The binder covers a mostly helical surface of its target, along with an adjoining strand and nearby loops, where nonpolar side chains lie among charged and polar ones. The target is a plasmid stabilization system protein from Cyanophyceae, and the binder is a 76-residue minibinder that meets it with two helices.

Target sequence: MAFRVEISPSALTDAEEAFLYMQKDSSLNAEEWYNGLVNAILSLENLPNRCPLASESEEIGREIRQLIYKRYRILFSVSEEIVQVLRIRHTARDWLSSDEL

Starting binder sequence: SQLAEDKARIKRIMAEIPVLMTRGRQLKDMIENGTGDVDAARAELAEVKRKKRGAKARLEVAEEIRFQHRKAARAQ

A model of the two together, with the target as the first chain:
């Protein structure tokens, strides 16, 4: 089954902020990271349920899955034939709260 | 193939966004620091924001088209 991958406005803003943060040190590294992030997000079109539930799922009361990409968590939900990318969060940051969804 | 071309189109649109974000940050810095022609920087920043909104809108359409193509291929 193939899924529609949607990127929420919040997730896109997260990716932009991470890109600009990395760009301060190296434009080449930031570009490579961003291209790989795009590929990782698009990969969720296939078998998105292979990705484990994020630790936040129980507390938030939603099944939120994560895909780890280069020290970032791609946080997403799966419903029907849609993968909705909710946030992109550095692994060093604390757990996502329901307010941040 | 159609599916490969659909994916390539999405990647091209997404690649526009970091270019626009880089320029937008440069312009915001110029405005905040009062360096260079601030009025010109404000005008260009507005244009960068319009282009970024346009790229995001085109991305939504491109993924919908890709989804419909994949859905049609699966049904056959």
């Amino acid at each position: 089954m193939a899924f529609r991958v949607e990127i929420s406005p919040s997730a896109l803003t997260d990716a932009e902020e991470a890109f600009l943060y990395m760009q301060k040190d190296s434009s080449l590294n930031a570009e490579e990271w961003y291209n790989g992030l795009v590929n990782a997000i698009l990969s969720l079109e296939n078998l998105p349920n292979r990705c484990p539930l994020a630790s936040e799922s129980e507390e938030i009361g939603r099944e939120i899955r994560q895909l780890i990409y280069k020290r970032y968590r791609i946080l997403f939900s799966v419903s029907e034939e849609i993968v909705q990318v909710l946030r992109i969060r550095h692994t060093a940051r604390d757990w996502l709260s329901s307010d941040e969804l | 193939s159609q599916l490969a071309e659909d994916k390539a189109r999405i990647k091209r649109i997404m690649a526009e966004i970091p270019v626009l974000m880089t320029r937008g940050r440069q312009l915001k810095d110029m405005i905040e620091n009062g360096t260079g022609d601030v009025d010109a920087a404000r005008a260009e920043l507005a244009e960068v924001k319009r282009k970024k909104r346009g790229a995001k809108a085109r991305l939504e359409v491109a993924e919908e088209i890709r989804f419909q193509h994949r859905k049609a291929a699966r049904a056959q």

All structures and outcomes here are computed predictions, and none has been confirmed by experiment. Each candidate carries a mutation in the binder and is compared with the reference, the best design so far, which is initially the starting binder. A mutation is carried forward only when its candidate becomes the reference.

## Candidate 1: R25K

What is the verdict on R25K?

Result: Neutral, with predicted binding about the same. R25, on binder helix 1, rests against target L20 and hydrogen bonds to target Q23. Lysine keeps the positive charge but is shorter and makes no lasting contact with the target, so these interactions seem to add little.

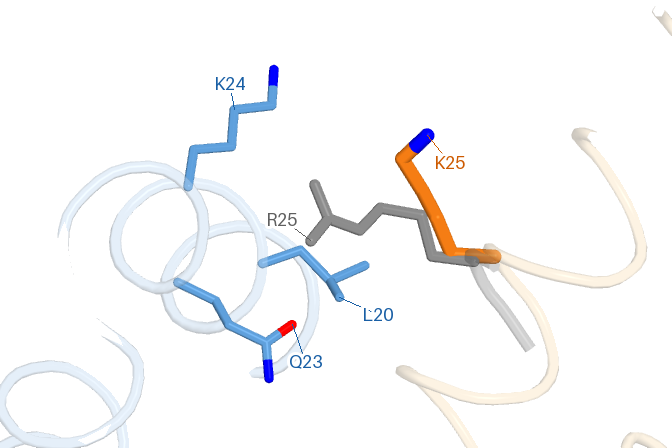
R25K is shown with the old side chain in gray, the new one in orange, and target L20, Q23 and K24 in blue. Dashes in these pictures mark polar contacts in a single prediction; only those that persist from model to model count as bonds in the text.

## Candidate 2: F67L

Would F67L make binding weaker or stronger than in the reference?

Result: Weaker, according to the prediction. F67, on binder helix 2, lies against target F3, R4 and E81. Leucine is nonpolar too but lacks the flat ring. This candidate cannot be placed reliably on the target, so its contacts offer no explanation.

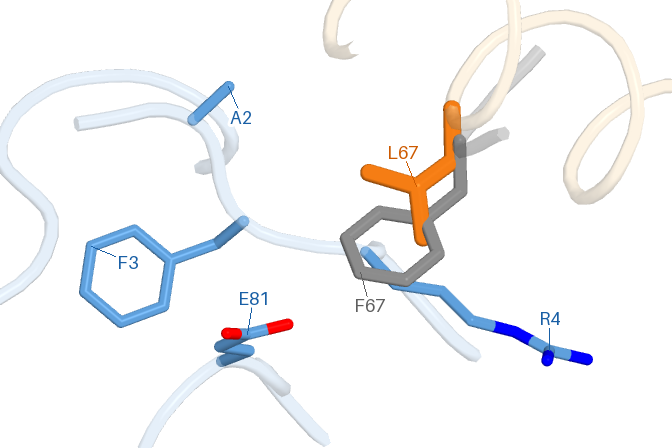
F67L is shown beside target A2, F3, R4 and E81.

## Candidate 3: R74K

Does R74K make the binder hold the target better?

Result: No, modelled binding stays about level. R74, near the end of binder helix 2, leans on target M1, whereas lysine only grazes target M1 and A2. Binder R25 also loses its contacts with target L20 and Q23, which again appear dispensable.

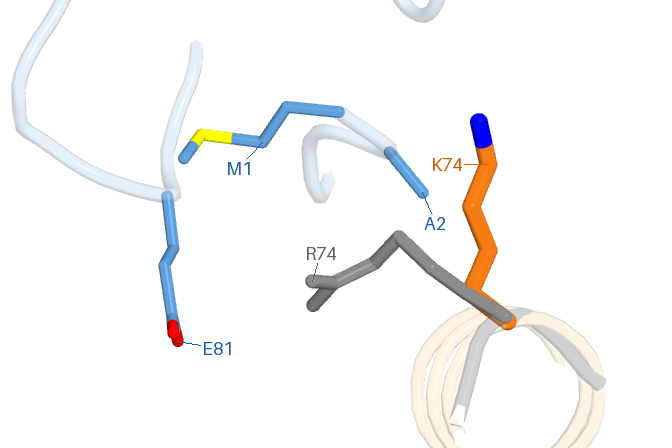
R74K is shown with target M1, A2 and E81.

## Candidate 4: K11H

Does the K11H candidate bind less or more avidly than the reference?

Result: About equally avidly, as computed. On binder helix 1, K11 hydrogen bonds to target N39 and touches target L42. Histidine keeps a bond to N39 and touches target V38 instead, which may make it an adequate substitute. Elsewhere, binder M14 loses its backbone hydrogen bond to target Y34, and binder R25 loses contact with target L20.

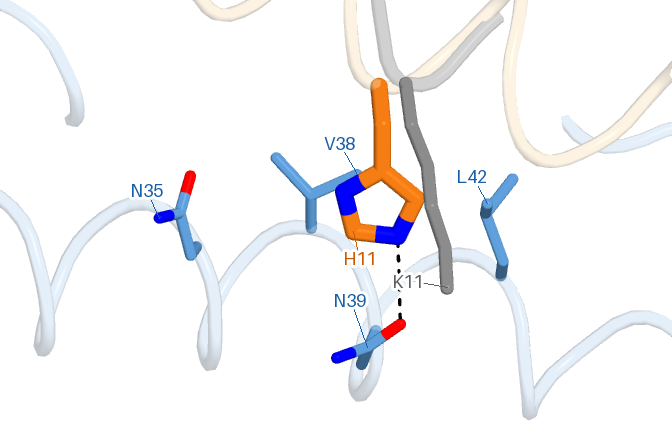
K11H appears among target N35, V38, N39 and L42.

## Candidate 5: F67S

Is F67S harmful or helpful to the complex?

Result: Neither; the predicted effect is roughly neutral. The small serine keeps contact with target R4 but gives up F3 and E81. Binder R70 loses its packing against target E45 and its hydrogen bond to target N46, and binder R25 loses its bond to target Q23. The ring seems unnecessary, which leaves the setback with leucine unexplained.

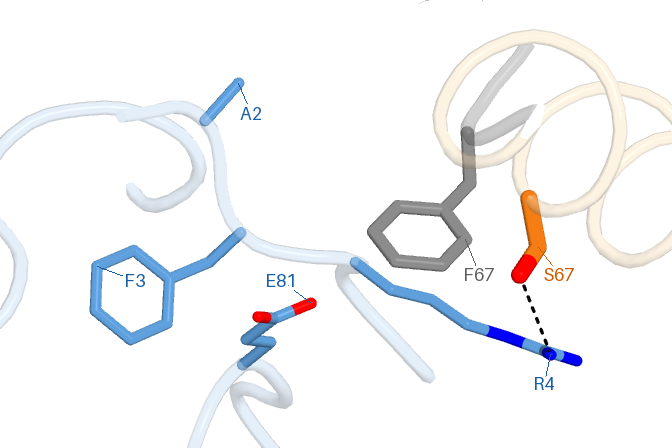
F67S is shown beside target A2, F3, R4 and E81.

## Candidate 6: K11F

What is the verdict on K11F?

Result: Unfavourable, with weaker binding predicted. No dependable arrangement of the complex emerges. Lysine and histidine at this helix 1 position both hydrogen bond to target N39, which a phenylalanine side chain cannot do, so the loss of a polar partner for N39 is a plausible cause.

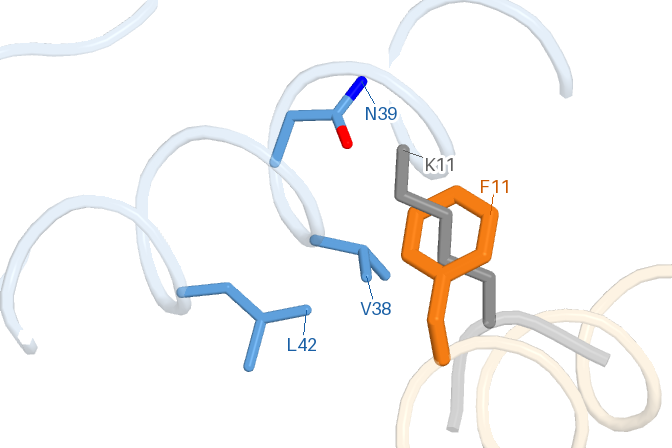
K11F appears with target V38, N39 and L42.

## Candidate 7: M21N

Would the M21N candidate bind more weakly or more strongly than the reference?

Result: More weakly, the prediction suggests. M21, on binder helix 1, nestles against target E16, F19 and L20. With asparagine, the binder's placement is uncertain. A short polar amide probably makes a poor partner for the nonpolar side chains of target F19 and L20.

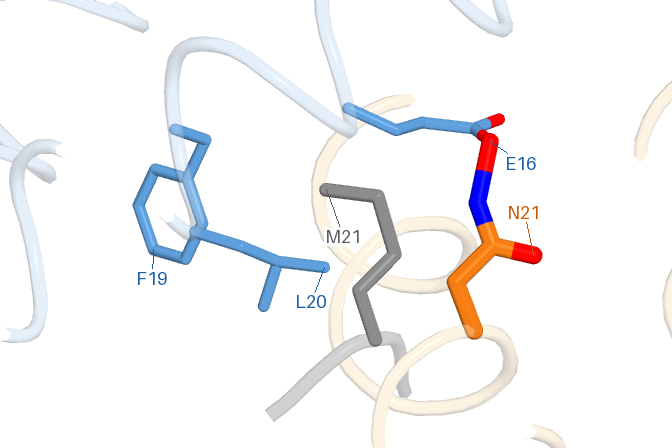
M21N is shown with target E16, F19 and L20.

## Candidate 8: M21L

Does M21L improve binding to the target?

Result: Yes, predicted binding rises greatly. Leucine meets the same target residues as methionine, E16, F19 and L20, so a change of partners does not explain the gain. Its branched, less flexible side chain may fit this patch more snugly while keeping the nonpolar character that asparagine lacks. The M21L candidate becomes the reference.

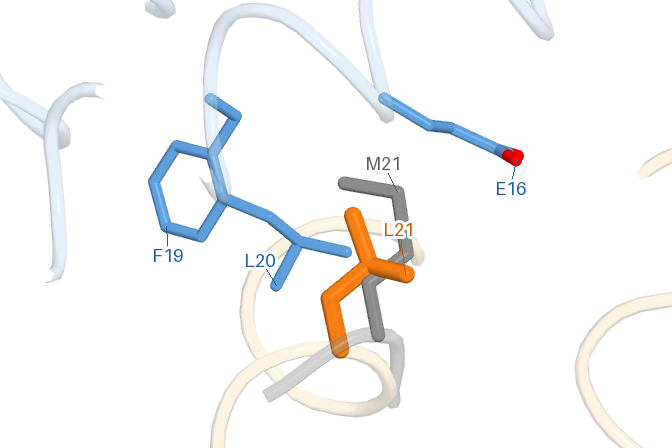
M21L is shown with target E16, F19 and L20.

## Candidate 9: F67H

With F67H, is the target bound less or more avidly?

Result: About as avidly, by prediction. In the current reference, binder F67 touches target R4 and E81. The smaller, more polar histidine ring retains only R4. As with serine, contact with target E81 seems to matter little.

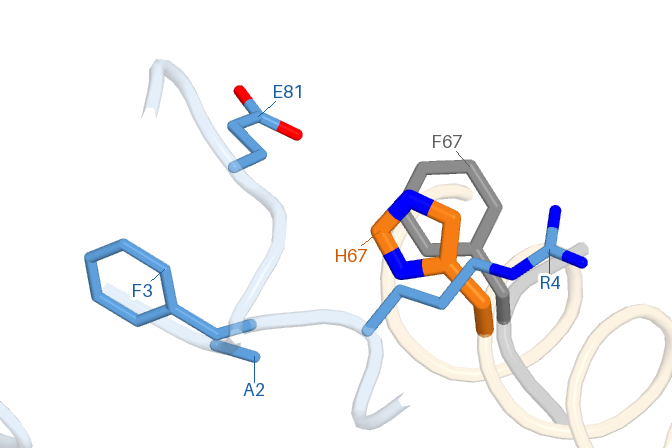
F67H is shown near target A2, F3, R4 and E81, with the old binder superimposed on the new pose.

## Candidate 10: E64L

Does E64L harm or help the complex?

Result: Neither; computed binding is roughly unchanged. E64, on binder helix 2, forms a salt bridge with target R4. Leucine has no charge but still lies against that arginine. Either this packing makes up for the salt bridge, or the bridge contributes little to begin with.

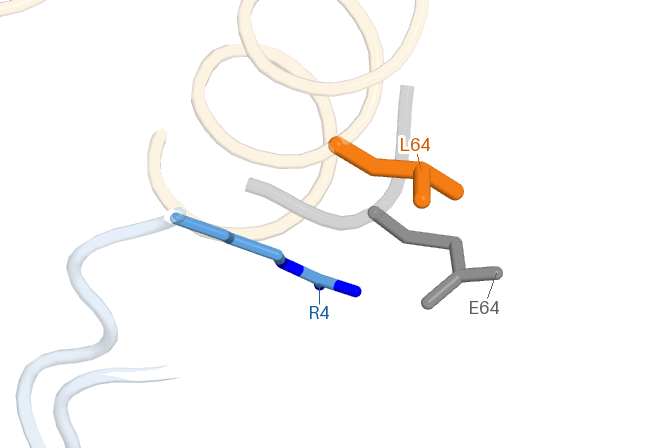
E64L appears next to target R4.

## Candidate 11: M14F

What is the verdict on M14F?

Result: Favourable, as predicted binding improves. M14, on binder helix 1, contacts target I7 and V38, and its backbone hydrogen bonds to target Y34. Phenylalanine keeps all this and adds packing against Y34, while binder R74 gains contact with target M1. The broad ring probably fills this nonpolar patch more fully. The reference is now M14F/M21L.

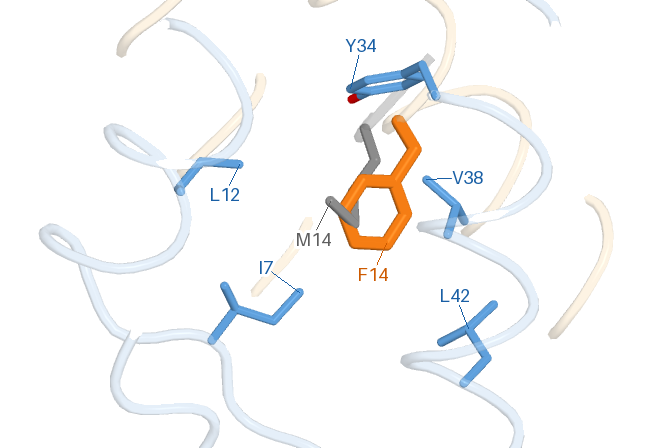
M14F appears among target I7, L12, Y34, V38 and L42.

## Candidate 12: I17N

Would I17N weaken or strengthen binding?

Result: Much weaker binding is expected. I17, on binder helix 1, sits against target L12 and E16. Asparagine touches both and adds a hydrogen bond to E16, and binder F14 gains contact with L12. However, binder T22, K52 and E64 lose their packing against target Q23, E16 and R4, respectively. Burying an amide strips it of water, a cost the new bond may not repay.

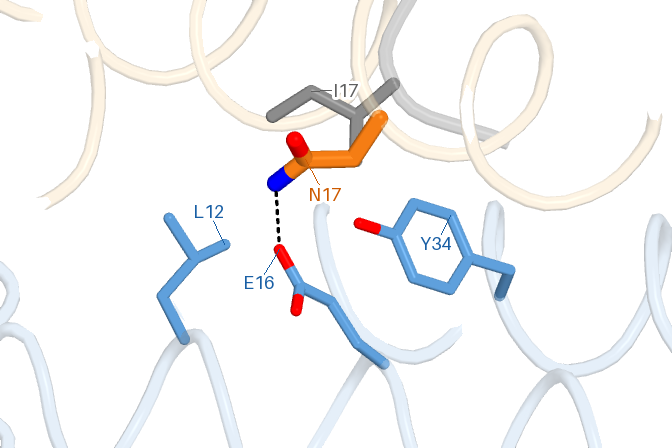
I17N is shown with target L12, E16 and Y34.

## Candidate 13: P18W

Does P18W give the binder a better grip on the target?

Result: No, it is predicted to bind far worse. P18, on binder helix 1, fits against target F19 and Y34. Tryptophan keeps both and reaches target E31, but binder F14 loses its backbone hydrogen bond to Y34. Binder I17 and K52 also lose their packing against target L12 and E16, respectively. The bulky ring probably stops the helix from seating closely.

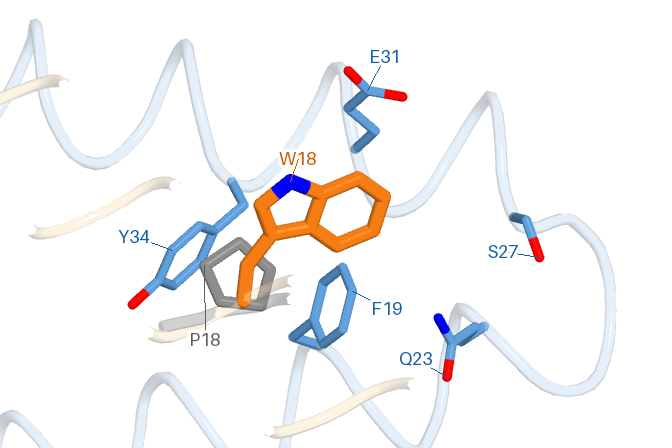
P18W appears among target F19, Q23, S27, E31 and Y34.

## Candidate 14: F14N

Does the F14N candidate bind less or more avidly than the reference?

Result: Far less avidly, as modelled. Binder F14 covers target I7, Y34 and V38, and with asparagine the binder finds no convincing position. The order of phenylalanine, then methionine, then asparagine suggests that this patch rewards a large nonpolar side chain.

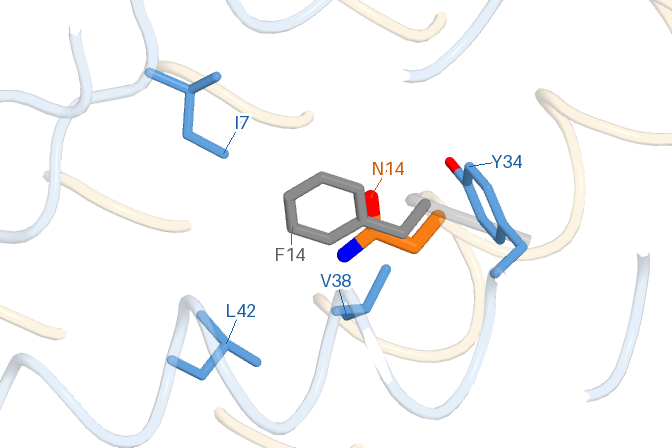
F14N is shown near target I7, Y34, V38 and L42, with the candidate superimposed on the reference's pose.

## Candidate 15: R70M

Is R70M harmful or helpful to the complex?

Result: Neither, with little change in predicted binding. R70, on binder helix 2, touches target A2, forms a salt bridge with target E45 and hydrogen bonds to target N46. Methionine keeps only the A2 contact, and binder F67 loses its own contact with A2. Binder K7 gains a salt bridge with E45, which may compensate.

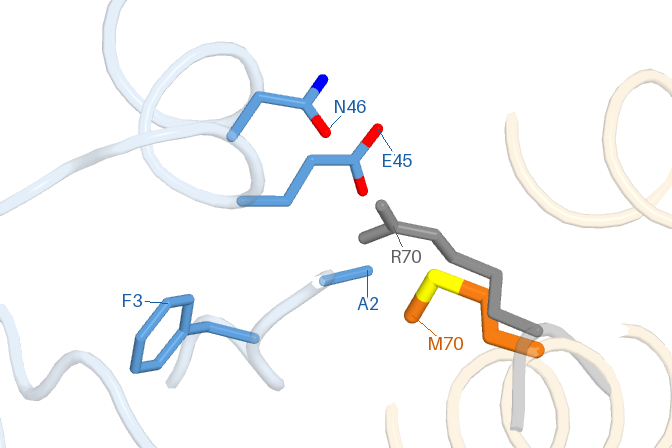
R70M is shown with target A2, F3, E45 and N46.

## Candidate 16: E63L

What is the verdict on E63L?

Result: Favourable, with stronger binding computed. In the reference, E63 on binder helix 2 only brushes target R4, V5, E6 and I7. Leucine makes similarly faint contact with target V5, I7 and L42, and binder I17 loses contact with target L12, so the contacts explain little. Removing a negative charge near nonpolar residues and target E6 may help. The reference is now M14F/M21L/E63L.

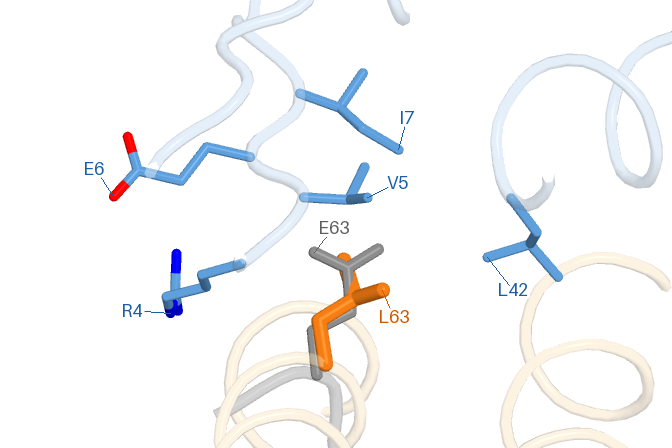
E63L appears with target R4, V5, E6, I7 and L42.

## Candidate 17: L63Y

Would L63Y make binding weaker or stronger?

Result: Weaker, going by the prediction. Tyrosine presses against target V5, I7 and L42, which leucine only skims. Binder I17 regains target L12, while binder T22 loses its packing against target Q23. Closer contact is not always better: the large ring or its polar hydroxyl may suit this nonpolar spot less well.

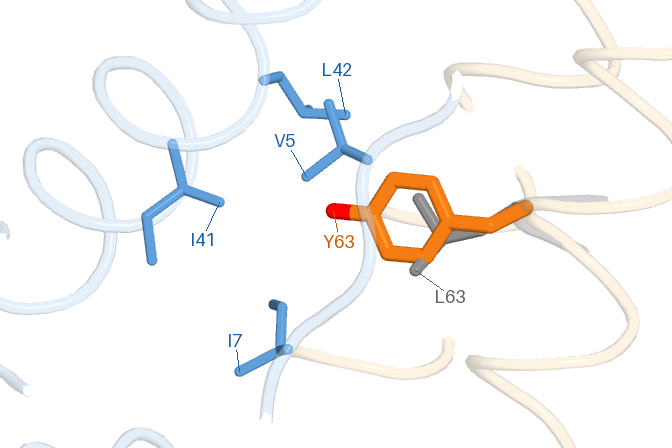
L63Y appears with target V5, I7, I41 and L42.

## Candidate 18: F67Y

Does F67Y make the binder hold the target better?

Result: No, expected binding stays about the same. Like the phenylalanine in the reference, tyrosine lies against target A2, F3, R4 and E81, and it adds a hydrogen bond to E81. Binder K71 loses its salt bridge with E81, and binder L63 settles against target I7. These gains and losses may cancel.

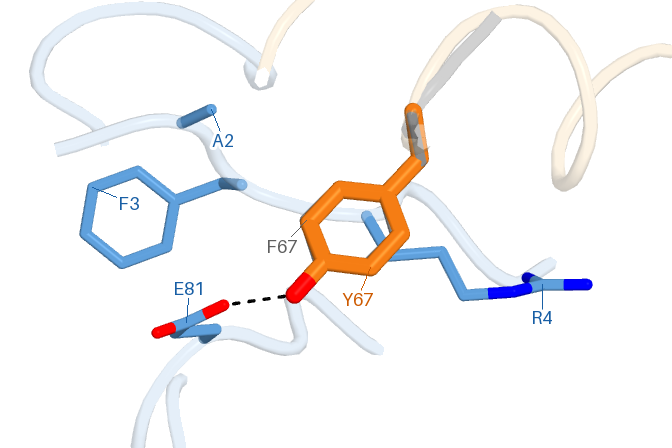
F67Y is shown beside target A2, F3, R4 and E81.

## The best design

The best design overall is candidate 16, which carries M14F/M21L/E63L. It is predicted to bind far better than the starting binder, and its interface is modelled with confidence.

Final binder sequence: SQLAEDKARIKRIFAEIPVLLTRGRQLKDMIENGTGDVDAARAELAEVKRKKRGAKARLEVALEIRFQHRKAARAQ

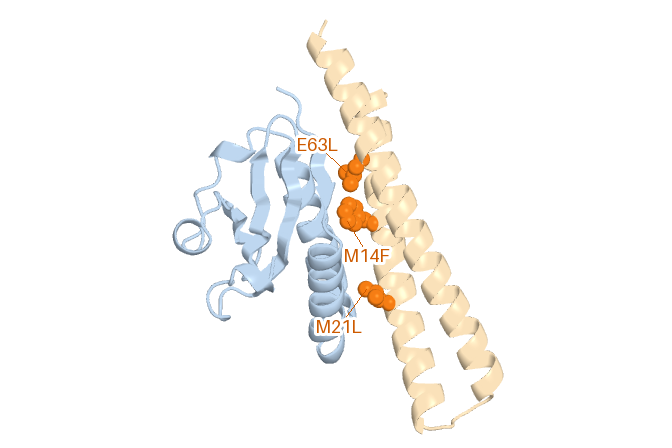
The whole final complex is shown with the target in pale blue, the binder in pale orange and the side chains changed by M14F/M21L/E63L as orange spheres.

## What this target wants from a binder

The predictions favour a closely fitted nonpolar face on binder helix 1, with positions 14, 17, 18 and 21 appearing to carry the interface. Among the residues tried, position 14 does best with phenylalanine against target I7, Y34 and V38, and position 21 with leucine against target E16, F19 and L20. Between them, position 17 favours nonpolar isoleucine and position 18 compact proline. Binder position 11 seems to need a side chain that can hydrogen bond to target N39.

On binder helix 2, the predictions favour a medium-sized nonpolar residue at position 63, where leucine beats both glutamate and tyrosine. Binder positions 64, 70 and 74, like 25 on helix 1, tolerate the single replacements tried. Position 67 accepts phenylalanine, serine, histidine or tyrosine about equally, though leucine fares worse.

The changes to avoid, as modelled, are asparagine at binder positions 14, 17 or 21, tryptophan at 18 and phenylalanine at 11. Across this surface, the predictions favour matching a side chain's size and polarity to its site over simply adding contacts or hydrogen bonds.